The starting design is a 93-residue minibinder against a DUF1579 domain-containing protein from Micrococcales. Nothing here is measured: all structures and outcomes are computed predictions.

Target sequence: MRIVECLAPVLGQWQGVHRQRLLPTDAFVASDATASVTVTAREYVSLAYTWSDGDAPQEGLLLLSGGSGPEGVSAVWLDSWHSSPAWMLFAGTVGEDGVVRLTGSYAAPEGPDWGWQIFVAPVEGGGGRMTMLNLVPGEAPYEAVEAVYDHRV

Starting design: LKGKYNPMQLANELYLLRREFAAREPDEFDVDELLDGVVDILRSFGLDPDELVIEPEEDPNEEGSVTIEADGSIEINVPGPAIKIRISLREKQ

The two are predicted to dock like this:
């Protein structure tokens, strides 16, 4: 399934809510959010979004590429809060349910790499839900981010 | 303090250290060992302890936490021994 066709219900300009936390034991902190989800270079989906860390505005970009196979997806992710100077690379799939499931990794100062997972799902009625899991070596994965973009602008 | 390090990773490393010390019996707890662990983690993330103020204190409030404040300062509460550690940038002369 082409990534553009799969994410067609997510395309548009949206308002919503972004929730994040540092630790699995923390409550989520919510902020007002926006997303601009567009097709670029004909075959890529660009999900450009905003959120805030308290009063500090934040922004990010998830750029999704379809793979050579019907279910393959690749992505690049940047976020002003999460990324140091380098973007993160992801690979994964889009299922028949329309959910994009991405896995990537990032270096730690010492020890094994940590994992990061990103999920993009269509929302009934239009828009998208983006969730992210942090994979700390030796620990259970936990949701660090949940953003829902469901109010069309 | 924010900038050249990944705050998610730093918070999780400090959380794991806090969790390990919170699980110790009171007679196995060593504040100097905890502080050494905190310093080692900060160094591994490229934070120079000579540029930081690291302030342990007793805290009767026994809720465990790791908080990274908007100004980049860090606070760790360890519930078992009732210790709070505050980490901030040292002011320039």
């Amino acid at each position: 399934m082409r990534i553009v066709e799969c994410l067609a219900p997510v395309l548009g300009q949206w308002q919503g809510v972004h929730r994040q936390r540092l630790l699995p034991t923390d409550a989520f902190v919510a902020s007002d959010a926006t997303a601009s989800v567009t097709v670029t270079a004909r075959e890529y989906v660009s999900l450009a979004y905003t959120w805030s860390d308290g009063d500090a505005p934040q922004e990010g970009l998830l750029l999704l590429s379809g793979g050579s196979g019907p279910e393959g997806v690749s992505a690049v992710w940047l976020d002003s809060w999460h990324s140091s100077p380098a973007w993160m690379l992801f690979a994964g799939t889009v299922g028949e349910d329309g959910v994009v499931r991405l896995t990537g990794s990032y270096a730690a100062p010492e020890g094994p790499d940590w994992g990061w997972q990103i999920f993009v799902a269509p929302v009934e009625g239009g828009g998208g839900r983006m969730t992210m899991l942090n994979l700390v070596p030796g620990e259970a994965p936990y949701e660090a981010v949940e953003a829902v973009y469901d109010h069309r602008v | 303090l924010k900038g050249k390090y990944n705050p998610m990773q730093l918070a999780n490393e400090l959380y794991l250290l806090r969790r390990e010390f919170a699980a110790r019996e009171p007679d196995e707890f060593d504040v100097d060992e905890l502080l050494d662990g905190v310093v080692d983690i900060l160094r591994s993330f490229g934070l120079d302890p000579d540029e930081l103020v690291i302030e342990p204190e007793e805290d009767p409030n026994e809720e465990g936490s790791v908080t990274i404040e908007a100004d980049g300062s860090i606070e760790i509460n360890v519930p078992g021994p009732a210790i709070k550690i505050r980490i901030s940038l040292r002011e320039k002369q």

The binder sits mainly on its first helix. Its M8 packs among target L22, W81 and W116, its Q9 and N12 hydrogen-bond to the target backbone, and its R19 forms a salt bridge with target E139. Helix 2 leans on target P109 and E110, and strand 2 on target L22 and L23.

## Round 1: P7D

Binder P7, in helix 1, rests against target W81. The P7D form is predicted to grip the target about as tightly as the parent (the best design so far), which stays. Aspartate finds no steady partner, suggesting that the proline contact is dispensable.

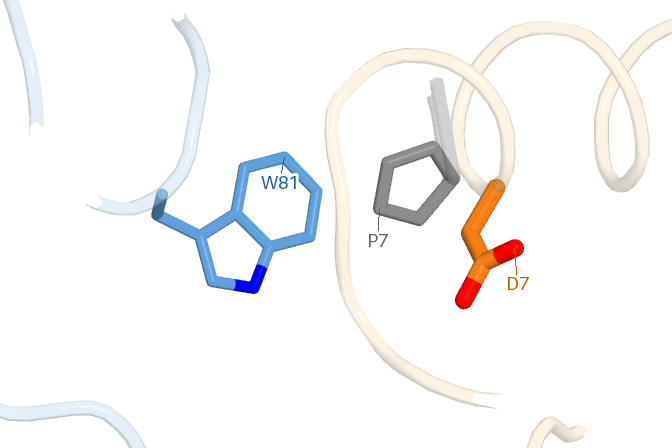
P7D beside target W81, with the old side chain gray, the new one orange and the target blue. Here and below, any dashes link polar atoms that lie close in one sampled model; only those that persist from model to model count as bonds in the text.

## Round 2: M8R+A70K

Binder M8 lies against target L22, W81 and W116; loop residue A70 has no steady contact. Swapping in M8R+A70K is expected to give a stronger binder, and this becomes the parent. R8 keeps methionine's packing, reaches target A144, and hydrogen-bonds to target Q20, H82 and the R21 backbone. K70 only grazes target D55. Arginine's long stem and polar tip probably suit this partly hydrophobic, partly polar site, though the round does not separate the edits.

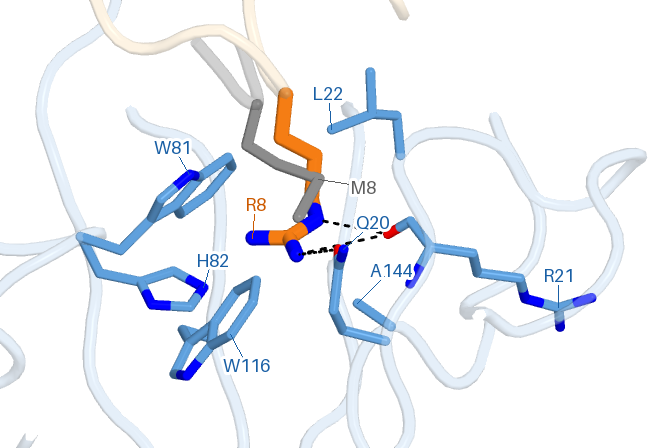
M8R among target Q20, R21, L22, W81, H82, W116 and A144.

## Round 3: V38I+G80N+L89A

Binder V38 in helix 2, G80 in a loop and L89 in strand 4 all lack steady target contacts. In the V38I+G80N+L89A variant, the modelled bond with the target is stronger than in the parent, and all three edits carry forward. The new residues also stay off the target, so contacts do not explain the gain.

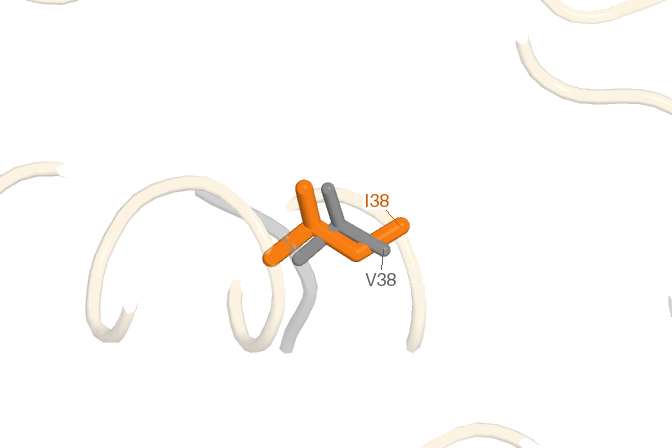
V38I, with no target residue near enough to draw.

## Round 4: R18M

Binder R18 sits in helix 1 without engaging the target. The R18M form is predicted to grip more tightly and becomes the parent. Methionine has no steady contact either. Elsewhere, binder Q9 picks up packing against target A108 and binder Y15 leaves target T25, so the benefit may be indirect.

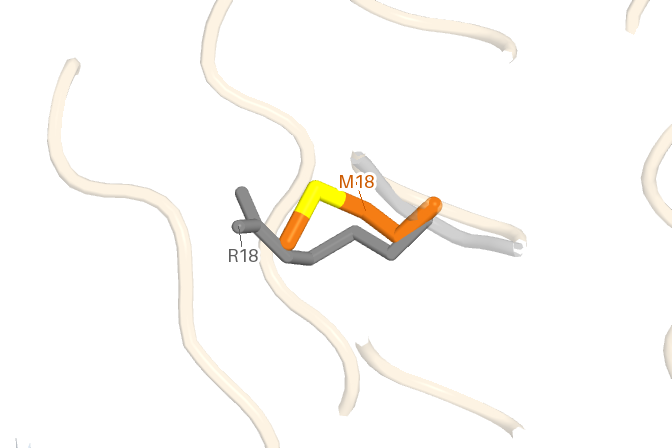
R18M, with no target residue in drawing range.

## Round 5: L16F

Binder L16, in helix 1, leans on target E139. Swapping in L16F is expected to give a weaker binder, so the parent stays. Phenylalanine touches both E139 and target V136, while binder N12 loses V136. The larger ring may be crowding a useful neighbour.

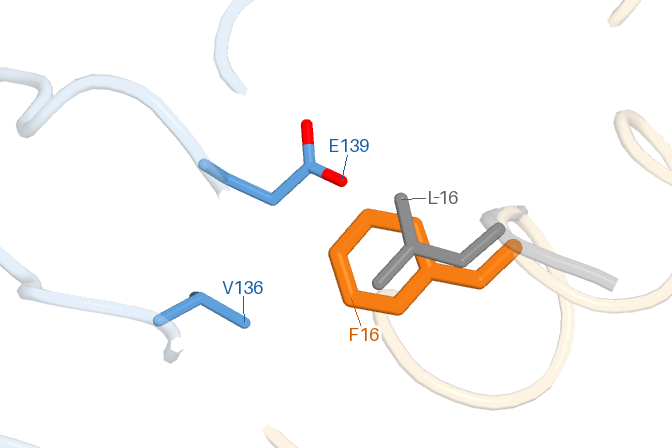
L16F beside target V136 and E139.

## Round 6: R8F+E13W+L16N

Along helix 1, binder R8 hydrogen-bonds to target Q20, R21 and H82, while E13 touches target W114 and L16 target E139. In the R8F+E13W+L16N variant, the computed bond is far weaker than in the parent, which stays. F8 keeps much of the packing but cannot make arginine's hydrogen bonds. W13 spreads onto target P109 and E110, and N16 only brushes E139. Added aromatic surface apparently fails to cover the losses, though no single edit can be blamed.

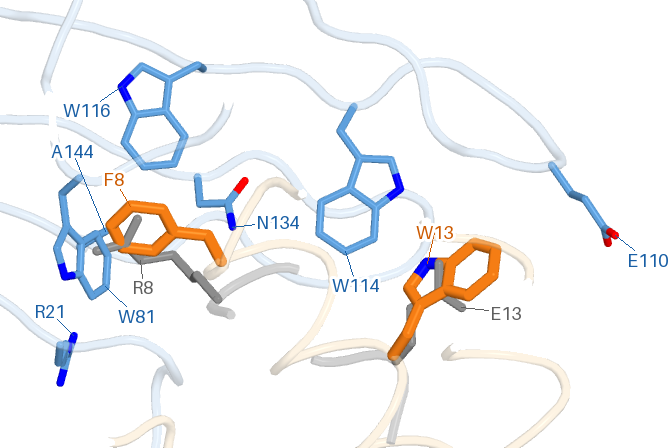
R8F+E13W with target R21, W81, E110, W114 and W116.

## Round 7: K4N+R8T

Binder K4, in a loop, hydrogen-bonds to the backbone of target S84, and R8 reaches target Q20, R21 and H82. The K4N+R8T form is predicted to grip less tightly and is dropped. Both new residues make only glancing contacts, and those hydrogen bonds disappear. The shorter side chains probably lack reach, and either could account for the decline.

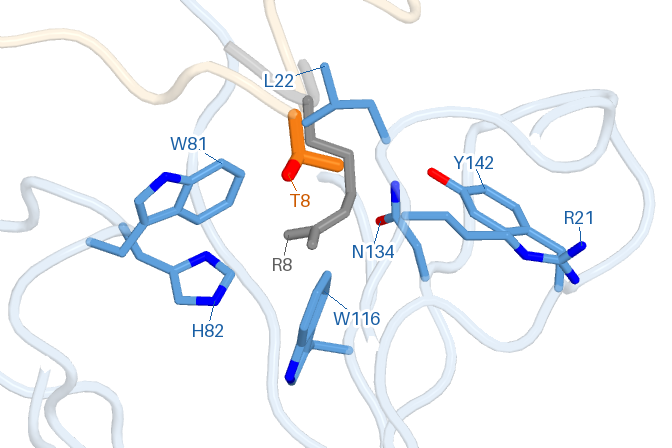
R8T among target R21, L22, W81, H82, N134 and Y142.

## Round 8: S88R+A89P

Binder S88 and A89, in strand 4, have no steady hold on the target. Swapping in S88R+A89P is expected to leave a roughly equal binder, and the parent stays. Neither new residue engages the target, and binder S44 loses target E110. Proline often disrupts strands, but may be tolerated so near the chain's end.

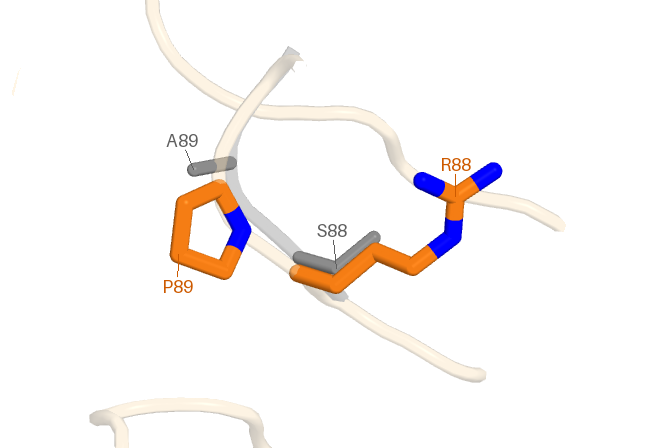
S88R+A89P, with no target residue close enough to show.

## Round 9: P7A+Q9R+R19H

In helix 1, binder P7 touches target W81 and R19 pairs with target E139. Binder Q9 lies against target Y106, A108 and W114 and hydrogen-bonds to the A107 backbone. In the P7A+Q9R+R19H variant, the modelled bond is far weaker, so the parent stands. R9 keeps the packing but bonds to the backbone of target P112 instead, while A7 and H19 have no steady partners. Since P7D is tolerated, the lost salt bridge and the shifted hydrogen bond are the likelier causes.

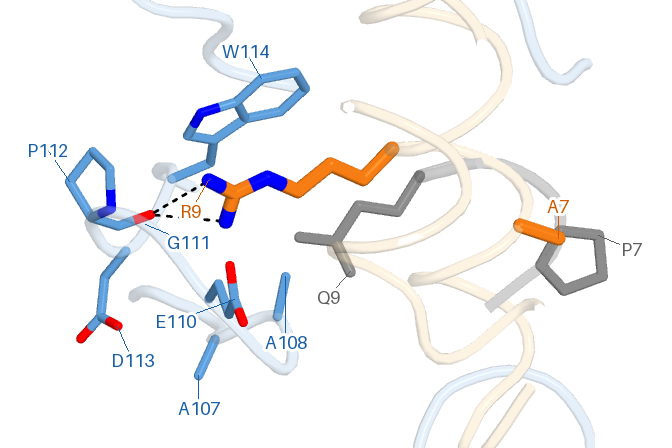
P7A+Q9R with target A107, A108, P112 and W114.

## Round 10: K70Q

In the parent, binder loop residue K70 now rests on target D53 and hydrogen-bonds to its backbone. The K70Q form is predicted to grip about as tightly and is not adopted. Glutamine makes the same contacts, which suggests that the positive charge is unnecessary here.

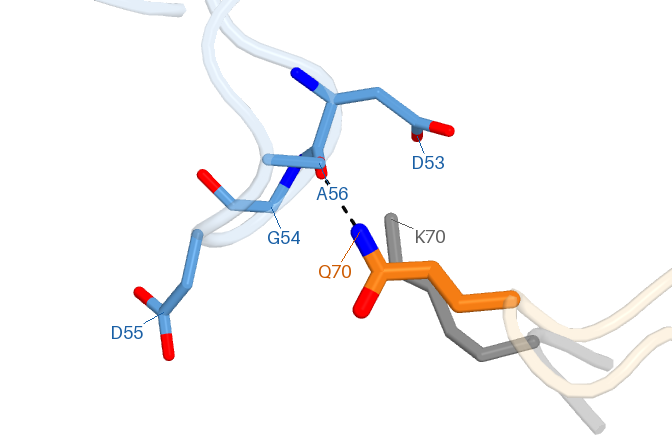
K70Q beside target D53, G54, D55 and A56.

## Round 11: R8V+E13R+Y15F

Binder R8 holds its network around target Q20 and H82; further along the helix, E13 touches target W114 and Y15 target L23. Swapping in R8V+E13R+Y15F is expected to weaken binding, and the parent stays. V8 retains only target W81, R13 skims target E110 and W114, and F15 keeps L23. Losing arginine's network is a plausible cause, although the edits are confounded.

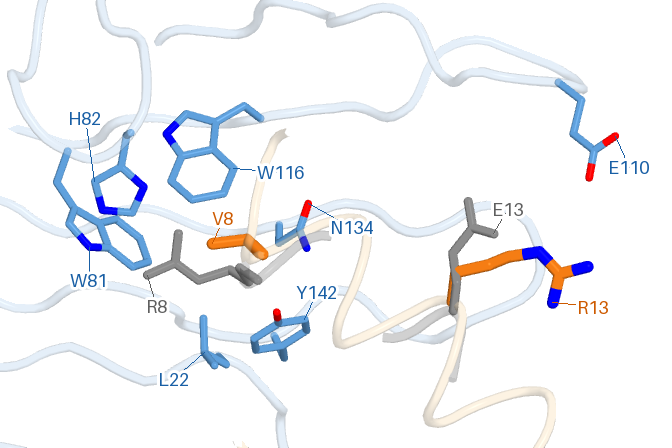
R8V+E13R with target L22, W81, H82, E110 and W116.

## Round 12: R8W+Q9M+E13M

Binder R8 hydrogen-bonds to target Q20, R21 and H82, and Q9 to the target A107 backbone; E13 lies on target W114. In the R8W+Q9M+E13M variant, the computed bond is weaker than in the parent, which is kept. All the new residues pack against the target, and W8 still bonds to the R21 backbone, but the hydrogen bonds to Q20, H82 and A107 are gone. Hydrophobic packing seems an incomplete substitute for them.

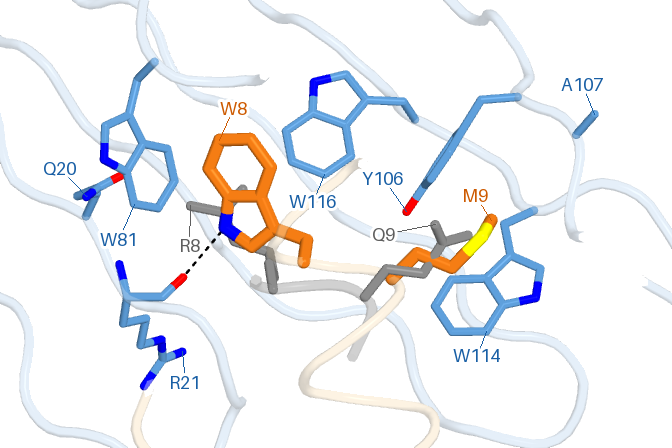
R8W+Q9M among target Q20, R21, W81, Y106, A107, W114 and W116.

## Round 13: N12E+Y15I

Binder N12 hydrogen-bonds to target Y142 and the L22 backbone, nestled among target L23, W114 and V136. Binder Y15 also touches L23. The N12E+Y15I form is predicted to grip far less tightly and is dropped. It cannot be placed reliably on the target, so its contacts are unknown. Glutamate may bury a charge while removing asparagine's hydrogen-bond donor, but Y15I could also contribute.

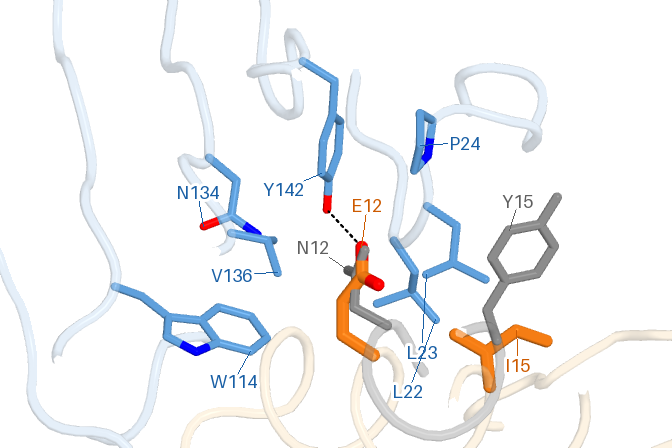
N12E+Y15I with target L22, L23, W114, V136 and Y142.

## Round 14: R8N

Besides making its hydrogen bonds, binder R8 packs against target L22, W81, W116, N134 and A144. Swapping in R8N is expected to give a weaker binder, so arginine stays. Asparagine bonds to target Y142 and the R21 and L22 backbones, but misses target Q20 and H82 and packs only against L22 and W116. Polarity without length appears insufficient.

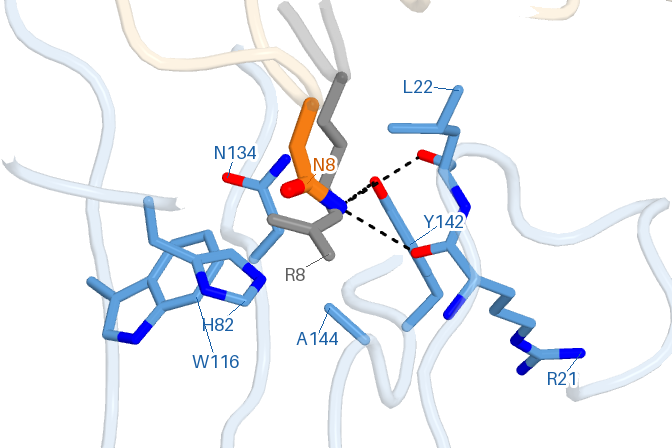
R8N among target R21, L22, H82, W116 and Y142.

## Round 15: R8V

Binder R8 spans the site from target W81 to Q20 and A144. In the R8V variant, the modelled bond is weaker than in the parent, which stays. Valine touches only W81, probably being too short and nonpolar for the rest. This edit alone could therefore explain the decline in round 11.

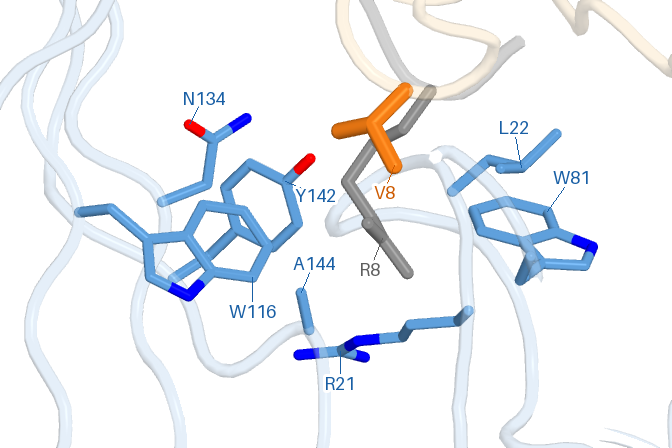
R8V among target R21, L22, W81, W116 and A144.

## The final design and what the target wants

The best design is the parent from round 4, carrying M8R+R18M+V38I+A70K+G80N+L89A. It is predicted to bind far better than the start, with a confidently modelled interface.

Final design: LKGKYNPRQLANELYLLMREFAAREPDEFDVDELLDGIVDILRSFGLDPDELVIEPEEDPNEEGSVTIEKDGSIEINVPNPAIKIRISAREKQ

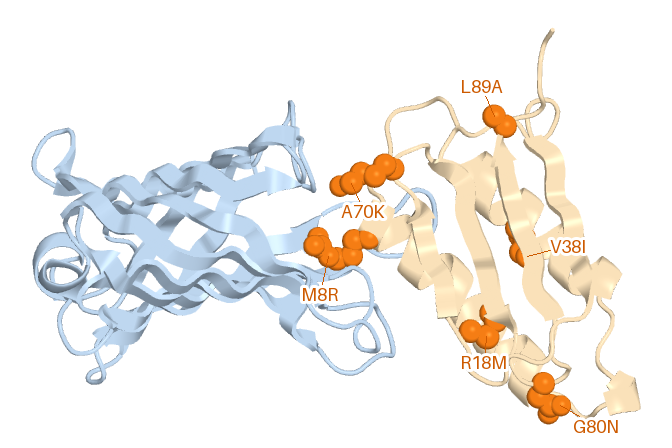
The final complex, with the target pale blue, the binder pale orange and side chains that differ from the start as orange spheres.

The predictions favor a first helix that combines packing with well-placed hydrogen bonds. The clearest case is binder position 8, where arginine lies along target L22, W81 and W116 and bonds to Q20, H82 and the R21 backbone. Asparagine and valine each do worse alone, as does every combination that removes the arginine.

They also favor keeping the binder's amides Q9 and N12, which bond to the target backbone, and R19 opposite target E139, although that evidence comes from combined edits. Binder position 16 prefers leucine to phenylalanine, while position 7 tolerates aspartate and position 70 glutamine. R18M and the V38I+G80N+L89A set help without steady target contacts of their own.

The changes to avoid, on these predictions, are shortening binder residue 8, trading the helix's hydrogen bonds for hydrophobic bulk, crowding N12 and, less certainly, putting a negative charge in its place.